# Changing a nanobody against peptide deformylase

The starting design is a nanobody that sets its three binding loops, CDR1 to CDR3, against peptide deformylase, while its framework leans on the target's C-terminal helix. Nothing here has been tested at the bench: structures and effects on binding alike are computed.

Target sequence: MALRKIVEQGEECLTKVCRPVEAFNRRLHDLLDDMAETLQNANGAGLAAPQVGVLRRACLVLDEKTEQYLELVNPVIIQQSGEQTGLEGCLSVPGKWGIVTRPNHVRVRAQDRNGKWFEVEGEGLTARAFCHEIEHLDGHLYTEHIDHFLTEEELRDYLEAEEQEAE

Starting design: QVQLVESGGGMVQPGGSLRLSCAASGFSINLNLMSWVRRAPGKGPEWVSTIFQGGGSTSYADSVKGRFTISRDNAKNTLYLQMNSLKPEDTALYYCATRGLGVSGGRVHWGQGTQVTVSS

Here is the predicted structure of the unmutated complex.
Amino acid sequence: MALRKIVEQGEECLTKVCRPVEAFNRRLHDLLDDMAETLQNANGAGLAAPQVGVLRRACLVLDEKTEQYLELVNPVIIQQSGEQTGLEGCLSVPGKWGIVTRPNHVRVRAQDRNGKWFEVEGEGLTARAFCHEIEHLDGHLYTEHIDHFLTEEELRDYLEAEEQEAE
Amino acid sequence: QVQLVESGGGMVQPGGSLRLSCAASGFSINLNLMSWVRRAPGKGPEWVSTIFQGGGSTSYADSVKGRFTISRDNAKNTLYLQMNSLKPEDTALYYCATRGLGVSGGRVHWGQGTQVTVSS
Repeated sequence: MALRKIVEQGEECLTKVCRPVEAFNRRLHDLLDDMAETLQNANGAGLAAPQVGVLRRACLVLDEKTEQYLELVNPVIIQQSGEQTGLEGCLSVPGKWGIVTRPNHVRVRAQDRNGKWFEVEGEGLTARAFCHEIEHLDGHLYTEHIDHFLTEEELRDYLEAEEQEAE
Repeated sequence: QVQLVESGGGMVQPGGSLRLSCAASGFSINLNLMSWVRRAPGKGPEWVSTIFQGGGSTSYADSVKGRFTISRDNAKNTLYLQMNSLKPEDTALYYCATRGLGVSGGRVHWGQGTQVTVSS
């Protein structure tokens, strides 16, 4: 397991459509293990393979309920409902944040690291992360969904409001 | 597992100084948005200061500007708050908080806090 360099906005790999994973081998397993270490070190809610320079359809999403990473290979959103509007950031767009509206409930069909198909549901942050990470696999950043990046003042006001609720 | 442990609080007279520390484990603080928040007796939480990922940008509440300095030491994975010219109204329980990068808009981790008391 090793930390991988996170590719930042402006790099071409973040704009490309990733190819499906066809071989469920040691290289895939090492990639997923490295992505998990990288995501944990960043304390993030999700990470997609193109963010570490690998153009394959694989991503990790934190399941809030279990606090474990879901390994999603060749993922597809098969159902979505509801609506949530909230703060969203990206490891590939460091220091910037925006307000994005996403489905509140999302069901994903994906393969595990051994190629076995499964389905998983998420809501709230997990649902947001499903949408966010799967868009990366299609070469899209969350910035396509925002009017503007939050200013420091706007972010401060948002965080202050959240801190009142965390009480 | 994310853990935040604050230290450095204590009793000090008005005009004095303290430096708070927040030792972090389970993640790298330089990849996170790190904040200090305080709770005065009988009050709700009040944001004090934030240091943004990428190392350069900092922000302060108006009530502490010019007196408090947030900083970090990435090698020690530790966040600091240097508090100078302390006033009685700075008396509070001070918390370290972190918000991860990525799709983490609702997830905040908190420490248990360190008490700062400013009185004659």

Numbering runs sequentially along each chain, not by an antibody scheme, and all changes are in the binder. In CDR1, Asn32 hydrogen-bonds to target Asn43 and the backbone of target Ala42. In CDR2, Phe52 rests against target Glu152 and Leu155. In CDR3, Val103 nestles among target Leu125, Arg128, Ala129 and His132, while Arg99 and Arg107 form salt bridges with target Glu162 and Glu67, respectively. Each design is made from the best so far, the incumbent, and compared with it.

1. Leu31Tyr, in CDR1, leaves predicted binding essentially unchanged. Tyrosine lies against target Ala42 just as leucine does, so the larger ring finds no new partner. The starting design remains the incumbent.

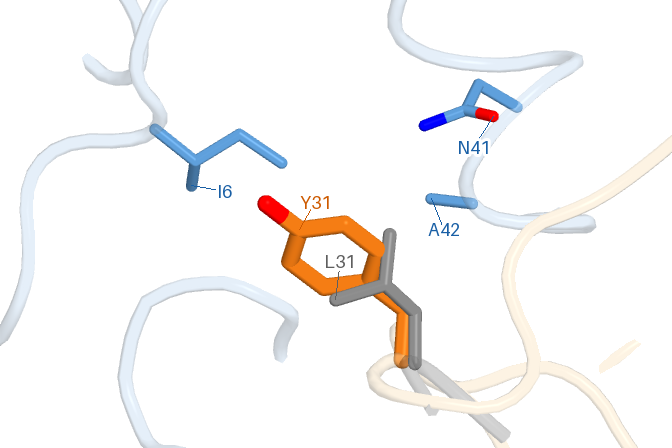
Leu31Tyr is shown with the old side chain in gray, the new one in orange, and target Ile6, Asn41 and Ala42 in blue. Each close-up shows one of several predicted models, with close polar atoms joined by dashes; only those that persist from model to model count as bonds in the text.

2. Asn32Leu in CDR1, with Arg107Asn and His109Thr in CDR3, makes a design far less likely to bind, by the model. No reliable pose emerges. Leucine cannot supply Asn32's side-chain hydrogen bonds, and asparagine lacks the charge that pairs with target Glu67, but this design cannot separate the three effects.

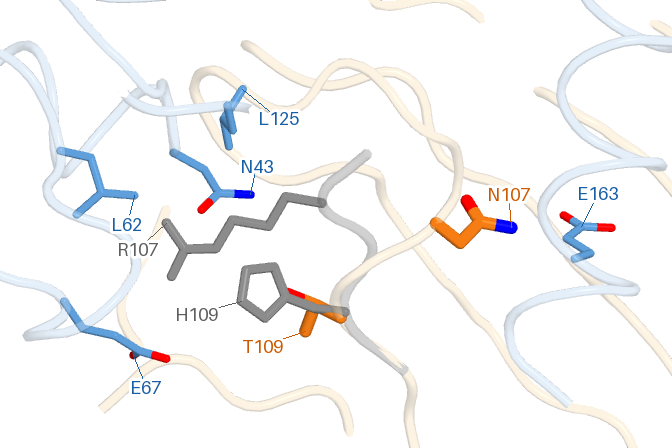
Arg107Asn and His109Thr are laid onto the earlier pose, near target Asn43, Leu62, Glu67 and Glu163.

3. Arg107Asn alone performs about as well as the incumbent in silico and is not kept. The salt bridge disappears, and asparagine only grazes target Asn43 and Leu62. The bridge seems dispensable in this pose, which suggests that design 2's loss involves its other changes.

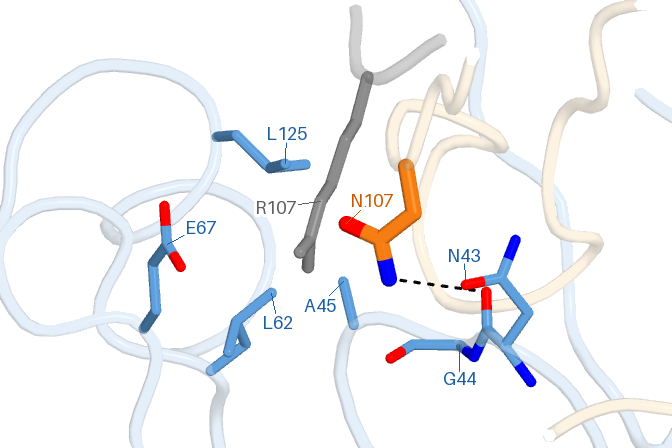
Arg107Asn is shown with target Asn43, Leu62, Glu67 and Leu125.

4. With Gly100Pro, in CDR3, predicted binding is improved. Glycine brushes target Ala42, Asn43 and Trp97, whereas proline has no consistent partner. The pose shifts: binder Phe27, Trp47 and Phe52 gain contact with target Asn41, Glu163 and Leu159, respectively, while binder Gly102 loses its backbone hydrogen bond to target Gly89. Proline restricts the backbone, so it may help by shaping the loop. This design becomes the incumbent.

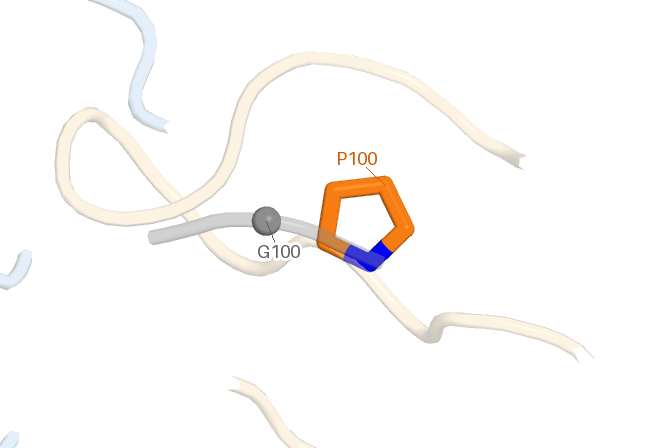
Gly100Pro is shown with the old binder laid onto the new pose and no target residue close enough to draw.

5. Thr50Leu, in CDR2, is predicted to bind more weakly. Either side chain only skims target Leu159, but binder Leu33 and Phe52 both lose their packing against that residue. The added bulk may unsettle its neighbours without earning a firm contact itself.

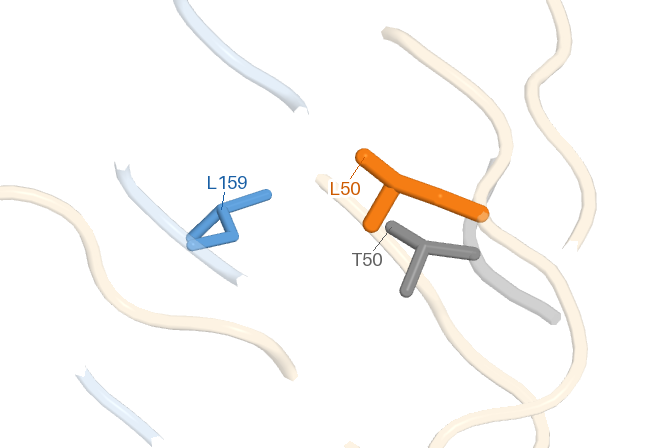
Thr50Leu is shown beside target Leu159.

6. Gln53Glu, also in CDR2, underperforms in silico. Glutamate keeps glutamine's contacts with target Gly95 and Trp97, adds hydrogen bonding to both and reaches target Pro94, so local contacts do not explain the result. The cost may lie elsewhere, as binder Phe52 leaves target Leu159 and binder Ser104 leaves target Gly89.

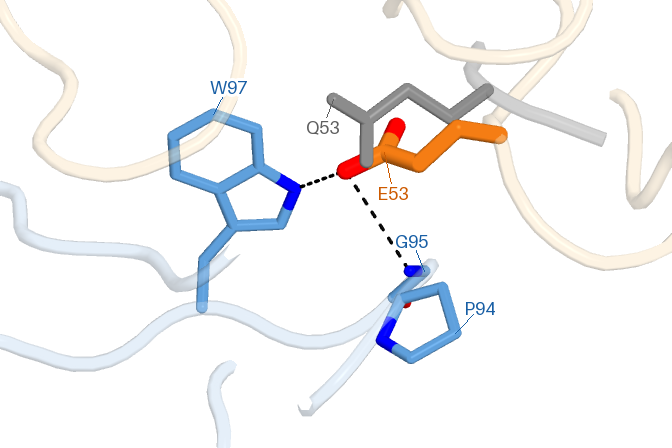
Gln53Glu is shown with target Pro94, Gly95 and Trp97.

7. Predicted affinity is lower with Leu101Ala, in CDR3. Leucine fits against a hydrophobic patch of target Leu87, Trp97 and Leu159, while alanine makes only glancing contacts in a shifted pose. A methyl group is probably too small to cover that surface.

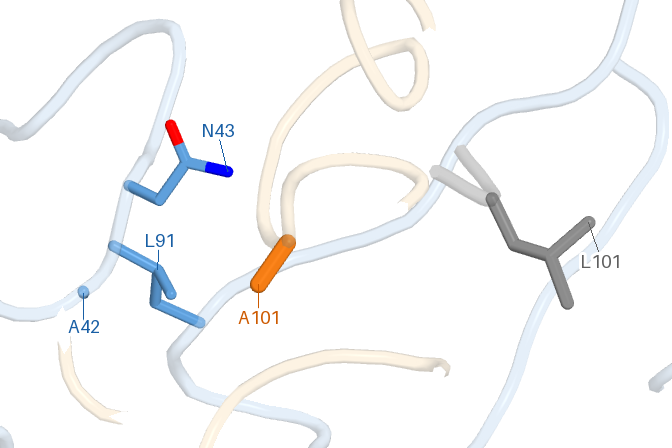
Leu101Ala is shown near target Ala42, Asn43 and Leu91, with the old binder laid onto the new pose.

8. Gly26Arg, in CDR1, makes no appreciable difference to predicted binding. Like glycine, arginine hardly reaches target Gln40 and Asn41, suggesting a position at the rim with room to spare. Design 4 remains the incumbent.

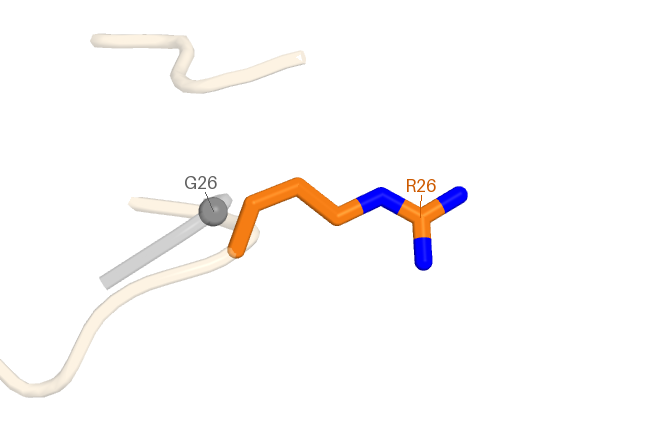
Gly26Arg is shown with no target residue near enough to draw.

9. Together, Leu101Ala, Val103Pro and Arg107Phe in CDR3 greatly reduce predicted binding. The pose moves, and position 101 again gives up its hydrophobic patch. Proline, which has no backbone NH, loses valine's backbone hydrogen bond to target Ala45. Phenylalanine keeps contact with target Leu62 but drops arginine's hydrogen bonds to target Gln40, Asn43, Glu67 and Tyr69. Any of these losses could contribute.

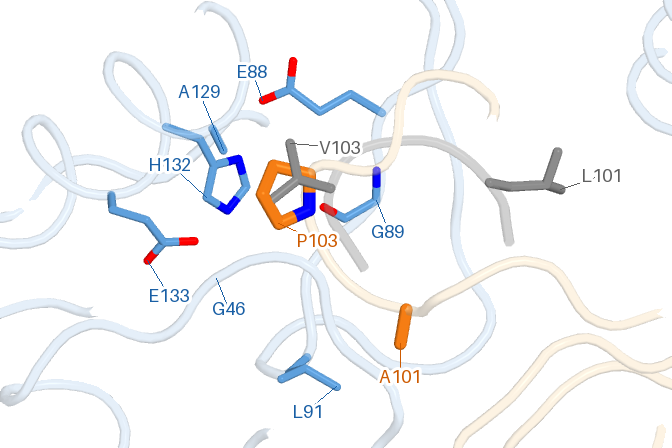
Val103Pro and Leu101Ala are shown with target Glu88, Gly89, Leu91, Ala129 and His132.

10. Asn32His is far less likely to bind, by the model, which cannot place the nanobody with confidence. Histidine is polar too, but its ring probably cannot reproduce asparagine's hydrogen bonds to target Ala42 and Asn43. A need for that precise fit would also agree with design 2.

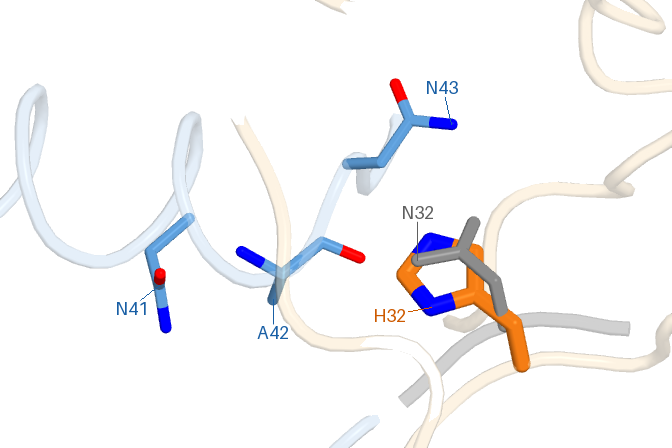
Asn32His is shown beside target Asn41, Ala42 and Asn43.

11. Gly105Val, in CDR3, lowers predicted affinity. Both residues touch target Asn43 and Gly44 only lightly, but binder Arg99 loses its salt bridge to target Glu162, and binder Val103 parts from target Glu88. A branched residue may distort a turn that glycine makes easily.

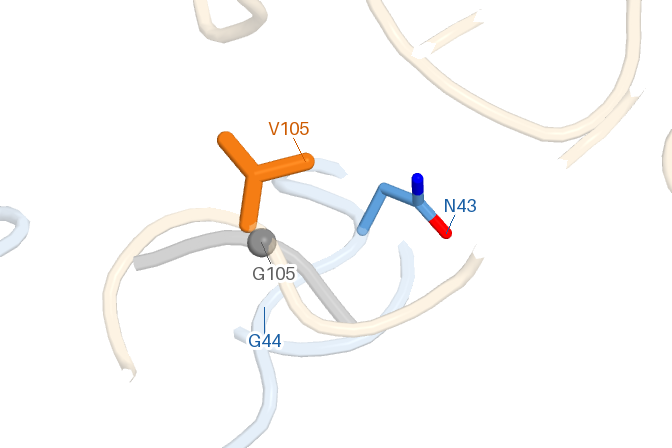
Gly105Val is shown with target Asn43 and Gly44.

12. Arg99Ser underperforms by a wide margin in silico. In the incumbent, this CDR3 arginine forms salt bridges with target Glu162 and Glu163; serine merely brushes target Leu159. This acidic stretch of helix appears to favor a long, positively charged partner.

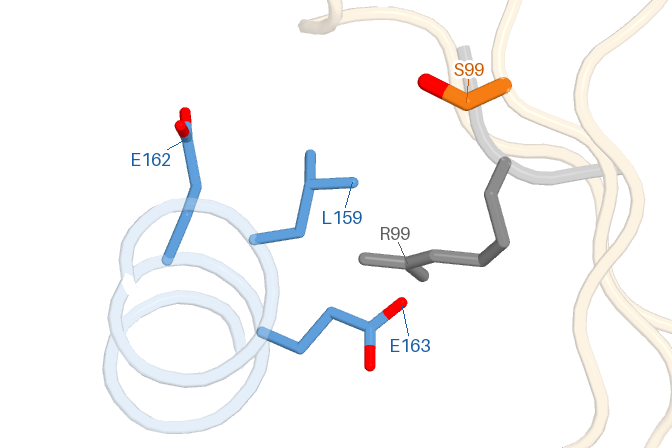
Arg99Ser is shown with target Leu159, Glu162 and Glu163.

13. Combining Phe27Ser, Phe52Leu and Arg99His, one in each loop, gives much lower predicted affinity. There is no dependable pose to inspect. The changes remove one ring from target Asn41 and Asn43 and another from target Leu155 and Leu159, and replace arginine with a shorter, mostly neutral residue. Design 12 makes that last change a suspect, without proving it responsible.

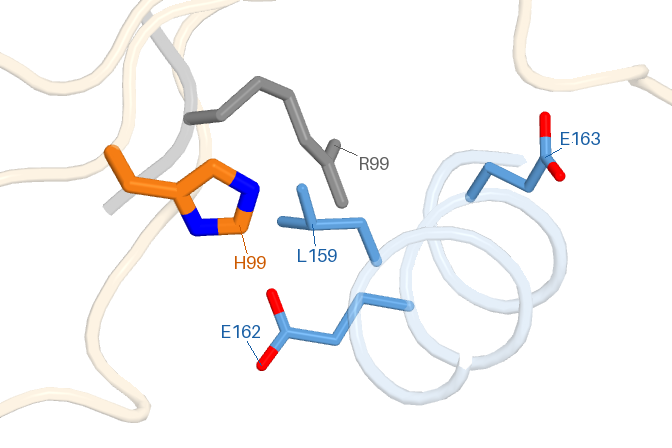
Arg99His is shown with target Leu159, Glu162 and Glu163.

14. With Gly106Phe, in CDR3, the nanobody is predicted to bind much more weakly. Glycine's backbone hydrogen bond to target Asn43 is lost, the pose shifts, and the ring scarcely meets target Trp97 and Leu125. The loop's close approach probably leaves no room for a large side chain.

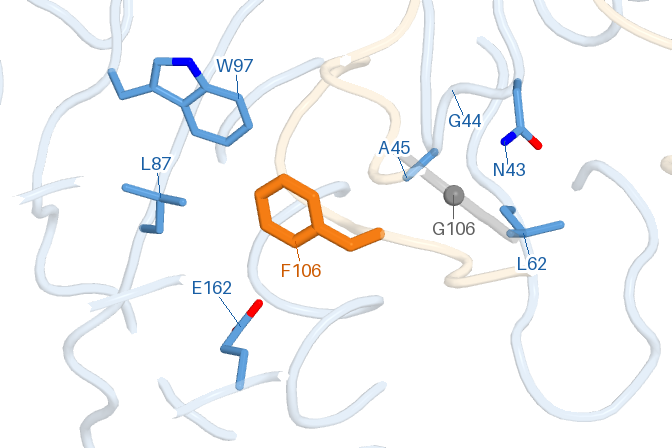
Gly106Phe is shown with target Asn43, Gly44, Ala45 and Trp97.

15. Phe52Leu on its own outperforms the incumbent in silico. Leucine stays against target Leu155 and lets go of target Leu159, so the contacts offer no clear explanation; the smaller side chain may simply sit more comfortably beside the helix. The same change was part of design 13, showing that a poor combination can hide a useful member. The new incumbent carries Gly100Pro and Phe52Leu.

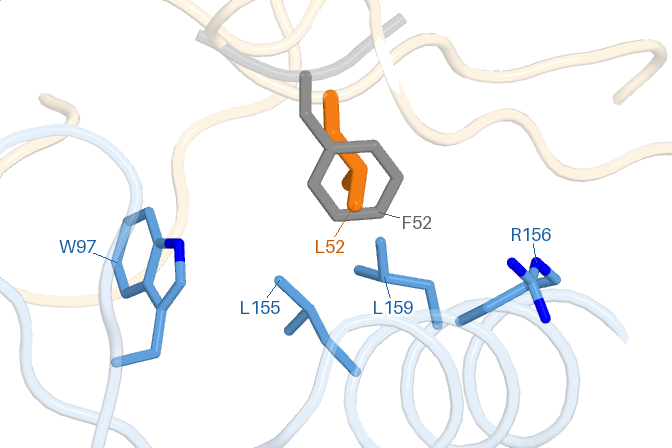
Phe52Leu is shown with target Trp97, Leu155, Arg156 and Leu159.

16. Predicted binding is reduced by Arg107Val. Valine keeps the contact with target Leu62 and the backbone's hydrogen bond to target Asn43, but loses the bonds to target Gln40, Glu67 and Tyr69. Asparagine is tolerated in design 3, so either a polar residue suffices here or arginine matters more in the pose that follows Gly100Pro.

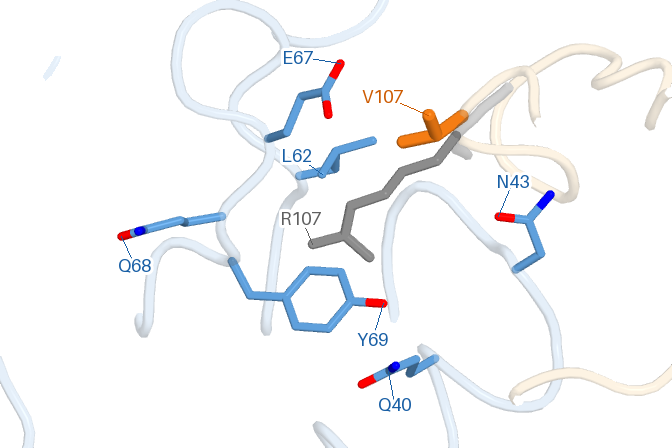
Arg107Val is shown with target Gln40, Asn43, Leu62, Glu67 and Tyr69.

17. Val108Asp, in CDR3, is less likely to bind, by the model. Neither residue makes lasting contact with the target, yet binder Arg99 loses its salt bridge to target Glu162. The new negative charge may distract that arginine or reshape the loop. Design 15 remains the incumbent.

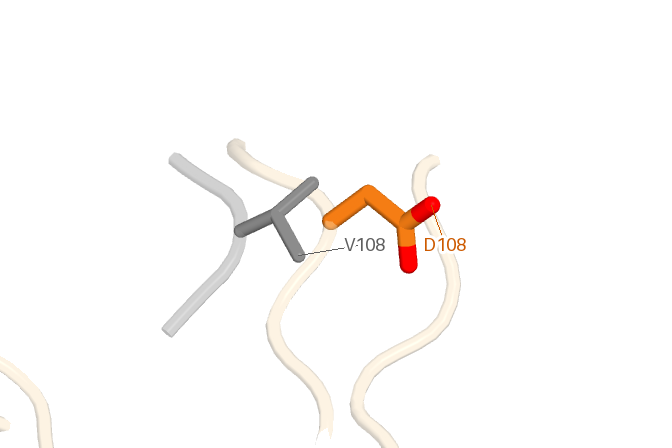
Val108Asp is shown with no target residue within drawing distance.

18. With Leu31Tyr, Thr50Leu and Gln53Glu together, predicted affinity is higher, and all three are kept. In a shifted pose, Tyr31 reaches beyond target Ala42 to target Ile6 and Leu91. Leu50 settles against target Leu155 and Arg156, where threonine only skimmed target Leu159. Glu53 retains a hydrogen bond to target Gly95 and adds one to target Trp97. Singly, on earlier incumbents, these changes are neutral or harmful, so their value probably depends on one another, on the changes already kept, or on both.

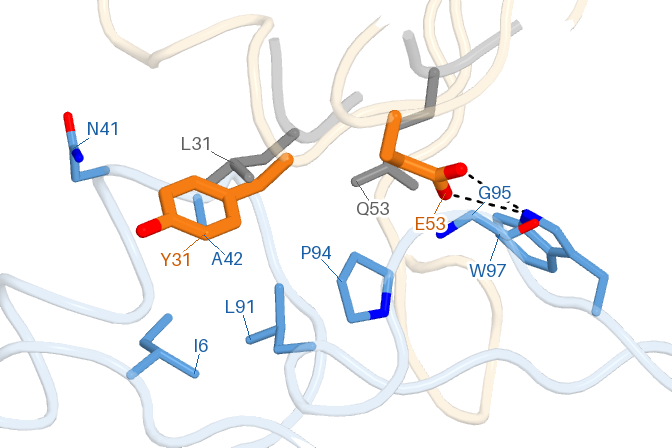
Gln53Glu and Leu31Tyr are shown with target Ile6, Ala42, Leu91, Gly95 and Trp97.

Design 18 is the best overall and far outperforms the starting design in silico, with a confidently predicted interface. It carries Leu31Tyr, Thr50Leu, Phe52Leu, Gln53Glu and Gly100Pro.

Final design: QVQLVESGGGMVQPGGSLRLSCAASGFSINYNLMSWVRRAPGKGPEWVSLILEGGGSTSYADSVKGRFTISRDNAKNTLYLQMNSLKPEDTALYYCATRPLGVSGGRVHWGQGTQVTVSS

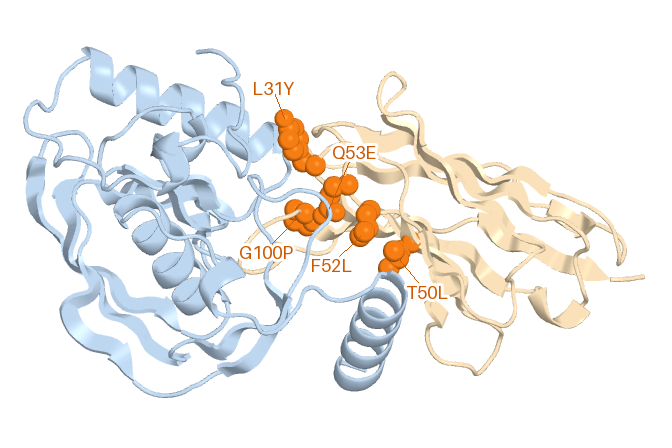
The final complex is shown with the target in pale blue, the binder in pale orange and the changed side chains as orange spheres.

For this target, the predictions favor a binder that keeps three anchors: the compact amide of Asn32 against target Ala42 and Asn43, the positive charge of Arg99 near target Glu162, and the hydrophobic bulk of Leu101 beside target Trp97. Binder Val103 also stays against target Ala129 and His132, though it is never changed alone, and framework Trp47 lies along the target's C-terminal helix. CDR3 fares best with proline at 100 and glycines at 105 and 106. Leucine is preferred to phenylalanine at binder position 52, while Tyr31, Leu50 and Glu53 are favored only as a group, on top of Pro100 and Leu52. The predictions argue against replacing the anchors, adding bulk at those glycines, or placing valine at 107 or aspartate at 108.